Interviewer: The target is the biotin carboxyl carrier protein of acetyl-CoA carboxylase from Lactobacillaceae.

Target sequence: MNEQEIERLVDKFERSSLNEMQISDNNFKLLLTKPHHSNAANSAAPVATSAPVQTAEAPTEDGAVVPAPLVGLVYLAAQPGKPVFKSVGDQVKAGDVVCLIEAMKVVNEVKSPYDGILREVLVEDGSLVEYDQPLFRIEKN

Starting minibinder: SNLAREMLMYIYEIAVSKDKKARKELIEKLEELAEEFGEEAKKKAKKFKKHLEEFEKDEDDEKAYRKAQKAQNELIRYVRKNAN

Computed backbone of the complex, before any changes:
């Protein structure tokens, strides 16, 4: 992305009610977050260490990622107002539906390829996800 | 400089669009960018457009949808690998 496109995305993100937005390709990864709980300096405080996240970075040893099989809008529940398919801490079996991705008005089920325990939801409900974007982190059994 | 990123933005916009007319306009713009990007990108964009149009003529045609989806993923992969 050029600087003008980045500035437009940042500006739209700041004015939106979104708390997090991630865009990535082979050469470029952009993650935007808003402080919602702590002061803004604290949410940016993880200096640019290669592992800018704190305690959770260590768990990557057991984390398997469920990637997006297509680009589209992700939905974490079958319908608005219904419980999500899986919550953090839930047991997941291979083949279980973990979310939906809507593309070109067609709803696609995303199924976990792993047995395990859901440890992280890496996307926001209703957000745009890219092809191969990490959606969930599952600790395999 | 950012032709690859612009193409990816159009691909994403097509995916989230709920309007056939909007998708038609977006895919035409994507083809223009793909032609500027290179012959292989042009070829992949045409394949994507072909299958998207097949799906849009018969939205119950799951095979056409999946072919469009596959072509879209192949174009994304190509554009990413050749984005410098």
């Amino acid at each position: 992305m050029n600087e003008q496109e980045i500035e437009r995305l940042v500006d739209k993100f700041e004015r939106s009610s979104l708390n997090e937005m991630q865009i990535s390709d082979n050469n470029f990864k952009l993650l935007l977050t808003k402080p919602h709980h702590s002061n803004a300096a604290n949410s940016a405080a993880p200096v640019a260490t290669s592992a800018p996240v704190q305690t959770a970075e260590a768990p990557t040893e057991d984390g398997a990622v469920v990637p997006a099989p297509l680009v589209g809008l992700v939905y974490l529940a079958a319908q608005p107002g219904k419980p999500v398919f899986k919550s953090v801490g839930d047991q997941v079996k291979a083949g279980d539906v973990v979310c939906l991705i809507e593309a070109m008005k067609v709803v696609n089920e995303v199924k976990s390829p792993y047995d395990g325990i859901l440890r992280e939801v890496l996307v926001e409900d209703g957000s745009l996800v890219e092809y191969d974007q990490p959606l969930f982190r599952i600790e395999k059994n | 400089s950012n032709l690859a990123r612009e193409m990816l933005m159009y691909i994403y916009e097509i995916a989230v669009s709920k309007d056939k007319k909007a998708r038609k306009e977006l895919i035409e713009k994507l083809e223009e960018l793909a032609e500027e990007f290179g012959e292989e990108a042009k070829k992949k964009a045409k394949k994507f457009k072909k299958h998207l149009e097949e799906f849009e003529k018969d939205e119950d045609d799951e095979k056409a949808y999946r072919k469009a989806q596959k072509a879209q993923n192949e174009l994304i992969r190509y554009v990413r690998k050749n984005a410098n």

Designer: The structures here are computed, so every effect on binding is a prediction rather than a measurement.

Interviewer: The first mutant changes binder Lys18 to Tyr and Tyr65 to Gln. Lys18 forms a salt bridge with target Glu102 and rests against Lys105. Tyr65 hydrogen-bonds to the target's Ala103 backbone and Asn108, and lies against Met104, Val106 and Asn108. Does this raise binding?

Designer: It doesn't; predicted binding falls sharply. No reliable pose emerges, and the two changes can't be separated.

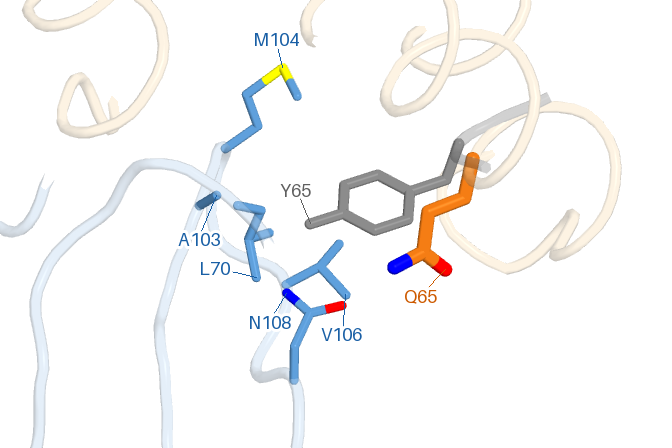
Tyr65 to Gln is overlaid on the parent's pose near target Ala103, Met104 and Asn108, with the old side chain gray, the new orange and the target's residues blue. Here and below, any dashes link polar atoms that lie close in one sampled model; the description keeps to bonds found in a majority of the models.

Interviewer: Any benefit from binder Lys18 to Phe, Tyr65 to Arg and Asn73 to Phe? Asn73 hydrogen-bonds to the target's Pro69 backbone and touches Tyr131.

Designer: None; it's a large predicted liability. The binder has no dependable placement, perhaps because three sets of polar contacts are disturbed together.

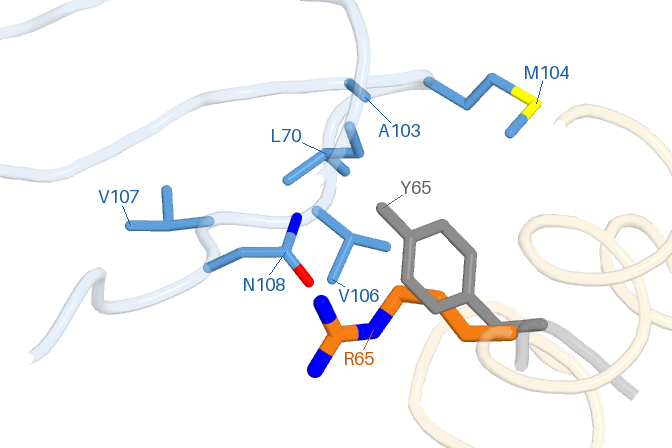
Tyr65 to Arg is shown near target Ala103, Met104, Val106 and Asn108.

Interviewer: Do binder Lys18 to Glu and Arg23 to Ala weaken or strengthen the grip? Arg23, in helix 2, leans on target Met104.

Designer: Neither; the predicted grip is essentially unchanged, and the parent stays. Glu18 only grazes target Lys105, and Ala23 has no steady contact. Both the salt bridge and the arginine's packing appear dispensable here.

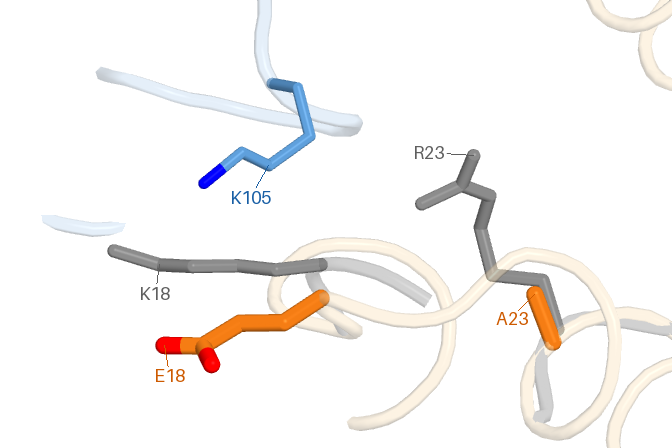
Lys18 to Glu and Arg23 to Ala appear with target Lys105.

Interviewer: What's the likely effect of binder Lys18 to Phe and Tyr65 to Arg, leaving Asn73 alone?

Designer: A large predicted loss, again without a trustworthy pose. Since position 18 tolerates a charge reversal, I suspect the missing tyrosine, though an aromatic at 18 could also hurt.

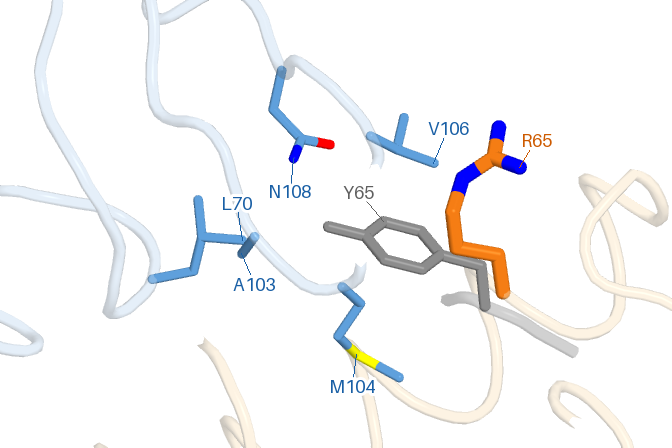
Tyr65 to Arg is drawn beside target Leu70, Met104 and Val106.

Interviewer: How does binder Val16 to Arg with Asn73 to Val compare with the parent? Val16, in helix 1, sits against target Leu73.

Designer: It's predicted to underperform. Arg16 reaches target Leu73 and Leu128, while Val73 keeps target Tyr131 but loses the backbone hydrogen bond. That loss, or placing a charge against leucines, may be the cost.

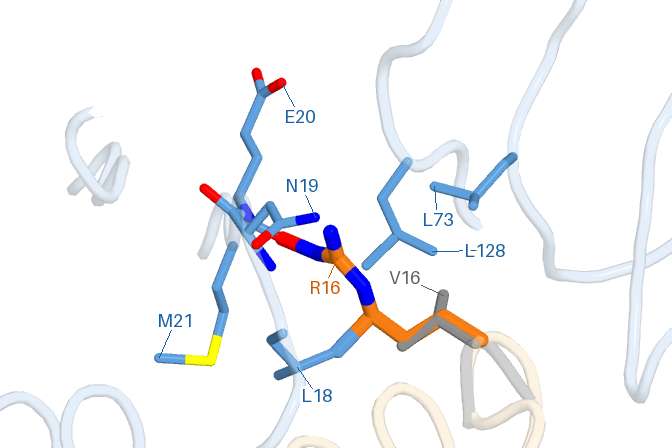
Val16 to Arg is shown with target Leu73 and Leu128.

Interviewer: Do binder Arg5 to Asn and Gln72 to Phe raise binding? Arg5 has no steady contact, and Gln72 just brushes target Val71.

Designer: They don't; predicted binding is flat, so neither is kept. Asn5 grazes target Ile23, and Phe72 meets target Val71 and Met104. Binder Ile14, Phe48 and Ile76 gain packing too, but Tyr65 loses target Met104, so the gains may be offset.

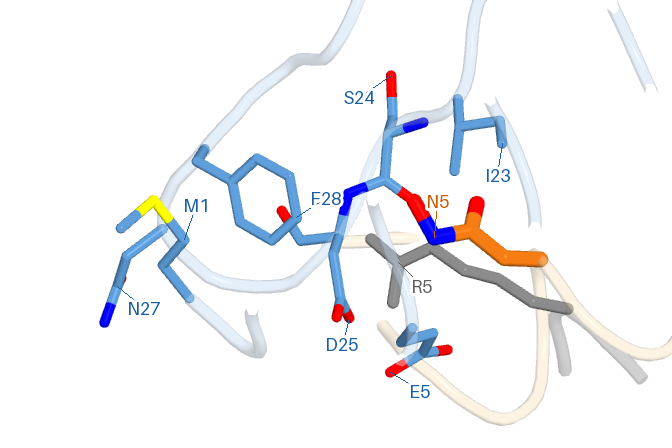
Arg5 to Asn appears near target Ile23, Ser24 and Asp25.

Interviewer: Any benefit from binder Tyr65 to Arg and Asn73 to Leu, replacing the helix 4 residues that bond to the target backbone at Ala103 and Pro69?

Designer: None; the predicted loss is large, with no convincing pose. Binder Lys18 is intact this time, which strengthens the suspicion that Tyr65 matters.

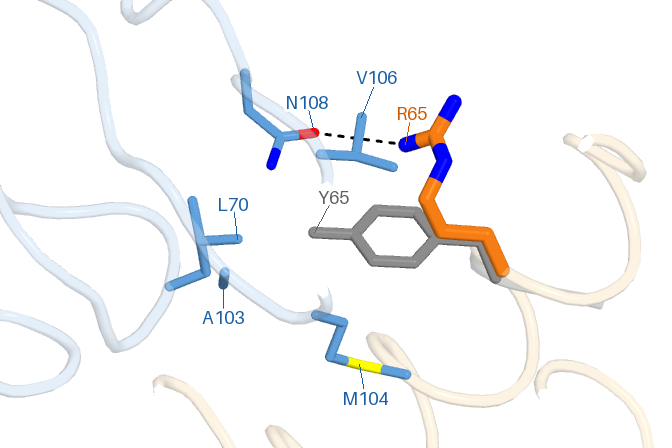
Tyr65 to Arg is shown beside target Ala103, Val106 and Asn108.

Interviewer: Do binder Asn2 to Gln, Val16 to Trp and Lys18 to Gln tighten or loosen the grip? Asn2 has no steady partner, while the others contact target Leu73, Glu102 and Lys105.

Designer: They loosen the predicted grip, and the pose shifts. Gln2 grazes the target's own Asn2, Trp16 trades target Leu73 for Leu128, and Gln18 keeps only target Lys105. Binder Tyr12 loses Leu128, suggesting that the bulky tryptophan displaces it.

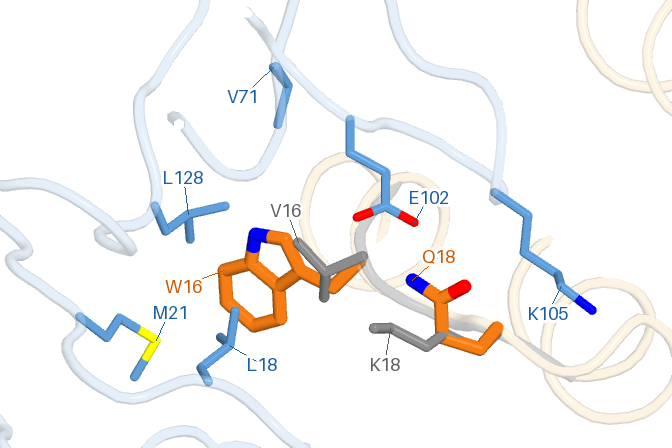
Val16 to Trp and Lys18 to Gln appear with target Glu102, Lys105 and Leu128.

Interviewer: What should we expect from binder Arg23 to Asp and Arg80 to Phe? Arg23 touches target Met104, and Arg80 pairs with target Glu130 and bonds to the Tyr131 backbone.

Designer: A large predicted loss, with no reliable pose. Alanine is tolerated at 23, so losing Arg80 beside an acidic target loop is a plausible cause, although Asp23 may do its own harm.

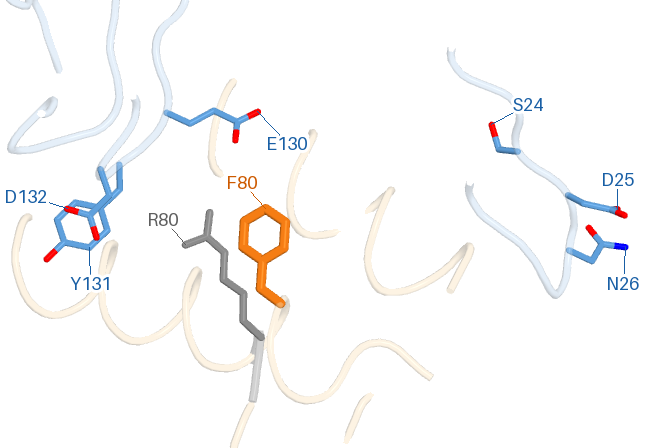
Arg80 to Phe is drawn near target Glu130, Tyr131 and Asp132.

Interviewer: Weigh binder Leu8 to Arg, Tyr12 to Gly and Arg77 to Lys against the parent. Leu8 has no steady contact. Tyr12 covers target Val71, Leu128 and Glu130, hydrogen-bonding to the glutamate, and Arg77 touches and bonds to target Tyr131.

Designer: This mutant is predicted to outperform it and becomes the parent. Arg8 forms a salt bridge with target Glu130, Gly12 hardly reaches Val71 and Leu128, and Lys77 keeps only the packing on Tyr131. The new charge pair may outweigh the lost ring, or helix 1 may sit more comfortably without it.

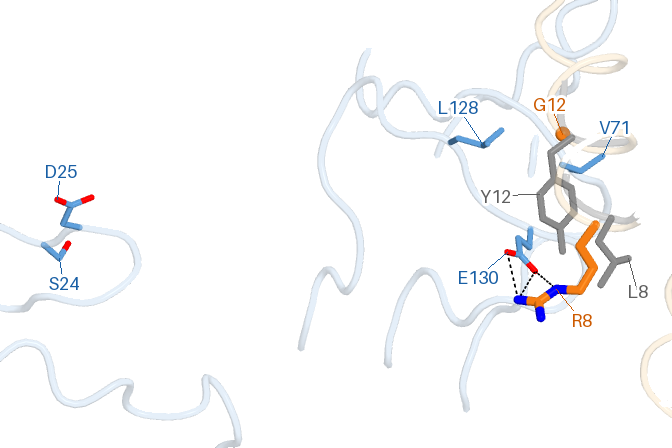
Tyr12 to Gly and Leu8 to Arg appear with target Val71, Leu128 and Glu130.

Interviewer: Do binder Met9 to Glu, Lys18 to Arg and Glu35 to Lys raise binding? In this parent, Lys18 only brushes target Glu102 and Lys105, and the other two lack steady contacts.

Designer: They don't; predicted binding is flat, and the parent stays. Arg18 restores the Glu102 salt bridge and Lys105 packing, while Glu9 and Lys35 remain unengaged. The contacts don't explain the lack of gain.

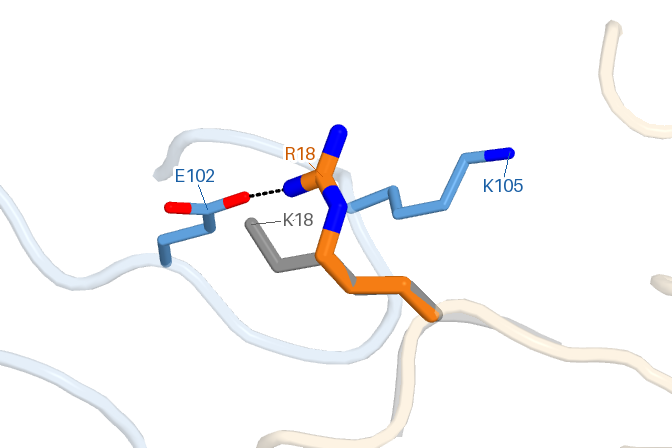
Lys18 to Arg is shown with target Glu102 and Lys105.

Interviewer: Any benefit from binder Glu62 to Tyr and Gln69 to Asp, both in helix 4? Glu62 has no steady partner, and Gln69 rests on target Leu70.

Designer: None; it's a predicted liability. Tyr62 stays unengaged and Asp69 still meets Leu70, but the pose shifts. A shorter, charged side chain probably suits that nonpolar neighbor less well.

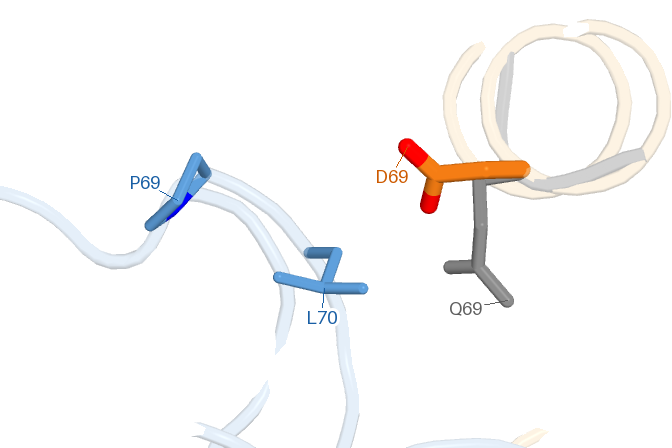
Gln69 to Asp appears beside target Pro69 and Leu70.

Interviewer: Do binder Lys18 to Arg and Gln72 to Leu weaken or strengthen the grip? Lys18 skims its target partners, and Gln72 now lies against target Val71.

Designer: They strengthen the predicted grip, and both carry forward. Arg18 again engages target Glu102 and Lys105. Leu72 only grazes Val71, but binder Ile11 now meets that valine and Phe48 meets target Met104, while Tyr65 loses its packing against target Asn108. Since Arg18 brings no gain in its earlier combination, Leu72 may help through repacking, though neither change is isolated.

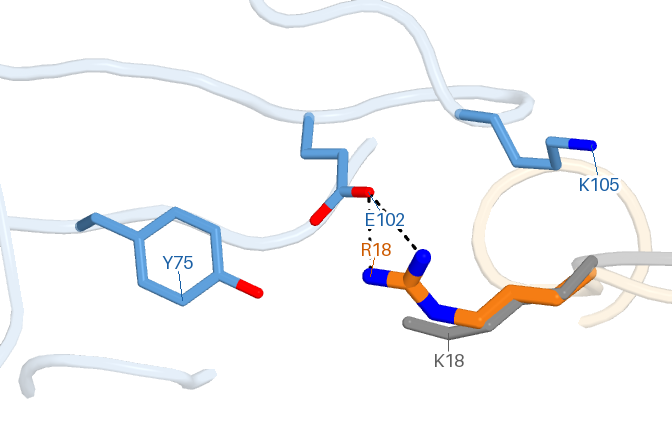
Lys18 to Arg is drawn with target Tyr75, Glu102 and Lys105.

Interviewer: What's the likely effect of binder Glu54 to Lys and Ile76 to Phe? Glu54, in helix 3, has no steady contact, and Ile76, in helix 4, touches target Tyr131.

Designer: A predicted gain, making this the parent. Phe76 spans target Glu130 and Tyr131, while binder Arg80 gives up its bonds to them for a salt bridge with target Asp132. The broader ring plausibly covers this loop better, though Lys54 could contribute without steady contact.

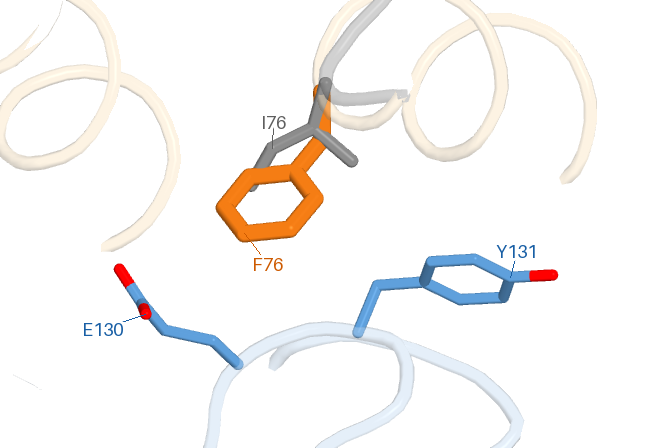
Ile76 to Phe appears beside target Glu130 and Tyr131.

Interviewer: How does binder Ala15 to Ser with Ser17 to Gln compare? Ala15 touches target Val71 and shares a backbone hydrogen bond with Met104. Ser17 skims target Met104 and Lys105.

Designer: It's predicted to match the parent, which stays. Ser15 keeps both contacts and Gln17 grazes Met104. A small replacement can evidently preserve a bond between backbones.

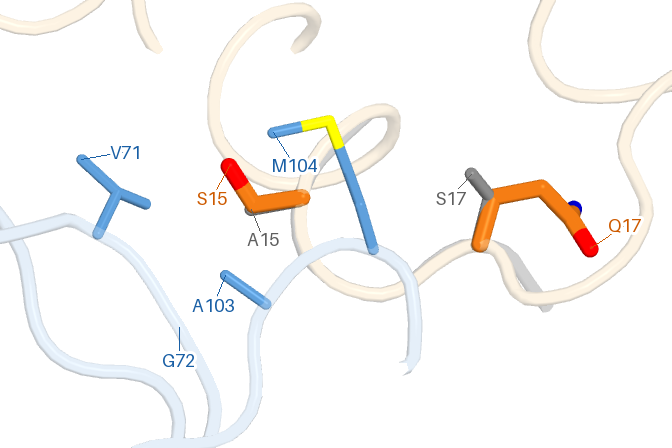
Ala15 to Ser and Ser17 to Gln are shown with target Val71 and Met104.

Interviewer: Do binder Met9 to Glu and Gln69 to Asp raise binding? Only Gln69 has a steady partner, target Leu70.

Designer: They don't; they lower predicted binding. Glu9 is unengaged and Asp69 retains Leu70. A second loss with Asp69 supports the idea that its charge is unwelcome there.

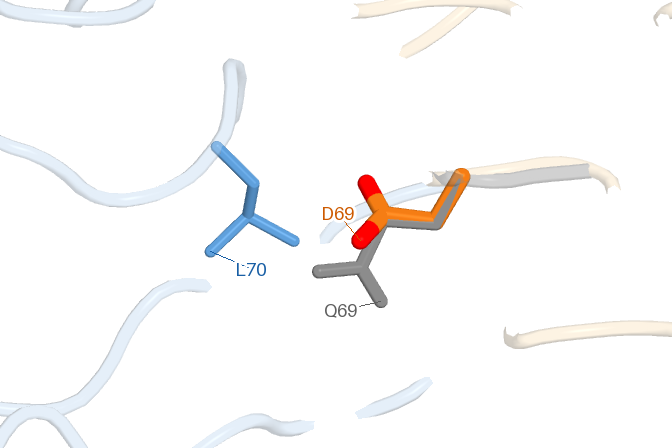
Gln69 to Asp is drawn beside target Leu70.

Interviewer: Any benefit from binder Arg5 to Lys and Glu13 to Asp? Arg5 lacks a steady contact, and Glu13 just brushes target Ser17.

Designer: No predicted benefit, no harm, and the parent stays. Neither new residue holds the target, as seems reasonable for charge-preserving changes at the periphery.

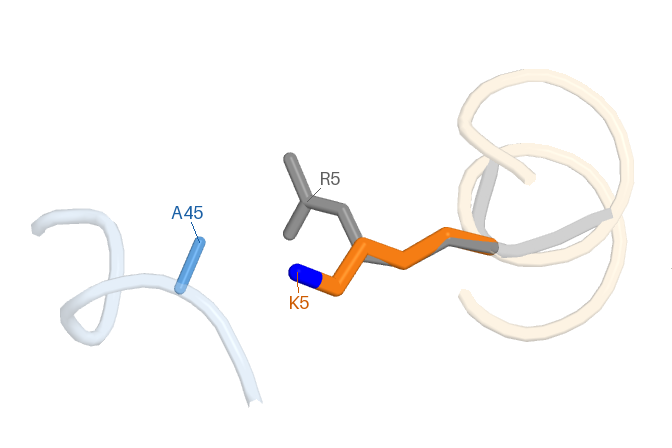
Arg5 to Lys appears with target Ala45.

Interviewer: Do binder Val16 to Ile, Glu62 to Tyr and Gln69 to Asp tighten or loosen the grip? Val16 and Gln69 touch target Leu73 and Leu70, respectively, while Glu62 is unengaged.

Designer: They loosen the predicted grip greatly, leaving no dependable pose. Asp69 is suspect again, and extra bulk at 16 may compound it, but the parent has changed since the other two were tried together.

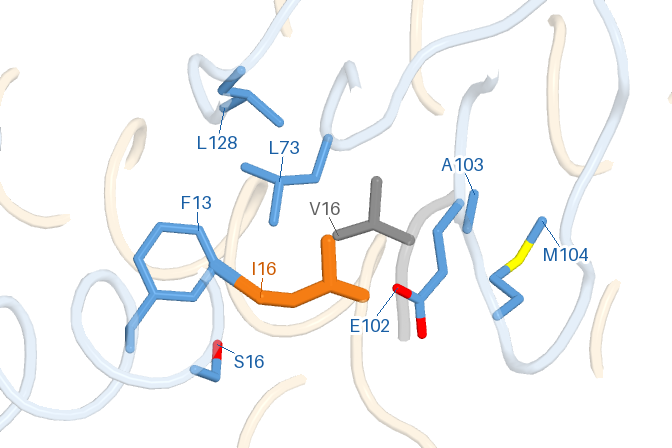
Val16 to Ile is shown near target Leu73, Met104 and Leu128.

Interviewer: What's the likely effect of binder Asn2 to Phe and Tyr65 to His? Asn2 has no steady contact, while Tyr65 engages target Ala103, Met104, Val106 and Asn108.

Designer: A large predicted loss. Phe2 stays unengaged. His65 keeps the Ala103 bond and Val106 packing but loses Met104 and Asn108, and a new salt bridge from binder Glu59 to target Lys105 doesn't compensate. Histidine probably lacks the reach to do tyrosine's whole job.

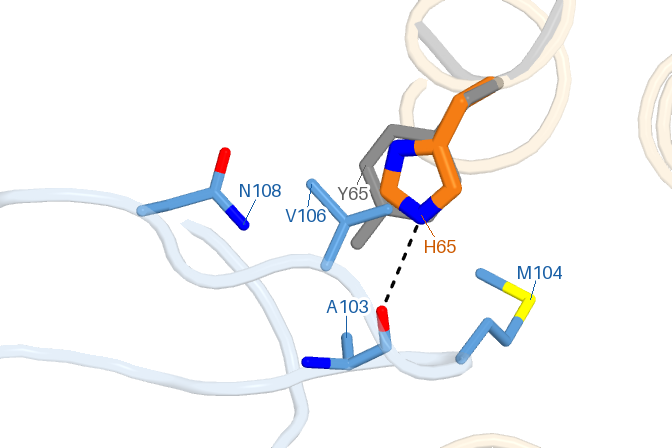
Tyr65 to His appears with target Ala103, Met104, Val106 and Asn108.

Interviewer: Which design comes out best overall?

Designer: The one carrying Leu8 to Arg, Tyr12 to Gly, Lys18 to Arg, Glu54 to Lys, Gln72 to Leu, Ile76 to Phe and Arg77 to Lys. It's predicted to bind far better than the start, with a confidently modeled interface.

Final sequence: SNLAREMRMYIGEIAVSRDKKARKELIEKLEELAEEFGEEAKKKAKKFKKHLEKFEKDEDDEKAYRKAQKALNELFKYVRKNAN

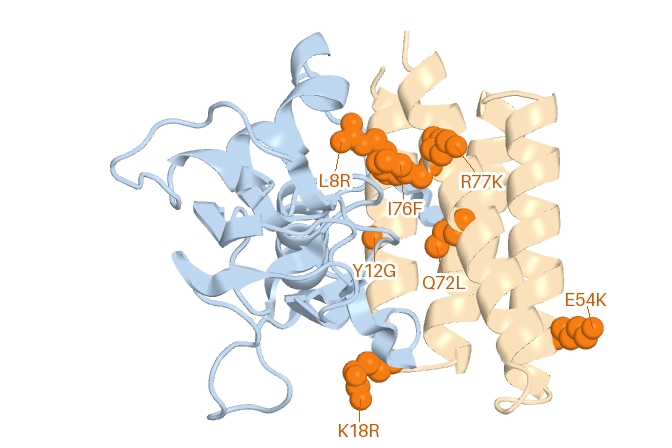
The final complex shows the target in pale blue and the binder in pale orange, with side chains that differ from the start as orange spheres.

Interviewer: What does this target want from a binder?

Designer: The predictions favor nonpolar packing supported by hydrogen bonds and positive charges. Binder Ile11 and Ala15 cover target Val71, Phe48 and Leu52 meet target Met104, and Phe55 meets target Val106. Tyrosine is favored at binder position 65, where it both packs and hydrogen-bonds. So are a small residue at 15, a compact valine at 16, neutral glutamine at 69, asparagine at 73 for the backbone bond, and an aromatic ring at 76.

Binder arginines at 8, 18 and 80 pair with target Glu130, Glu102 and Asp132, respectively, although the bridge at 18 seems less essential. The predictions discourage replacing binder Tyr65, enlarging 16, putting aspartate at 69, or making 73 or 80 nonpolar. Every mutant combines changes, so these preferences for individual positions remain inferences.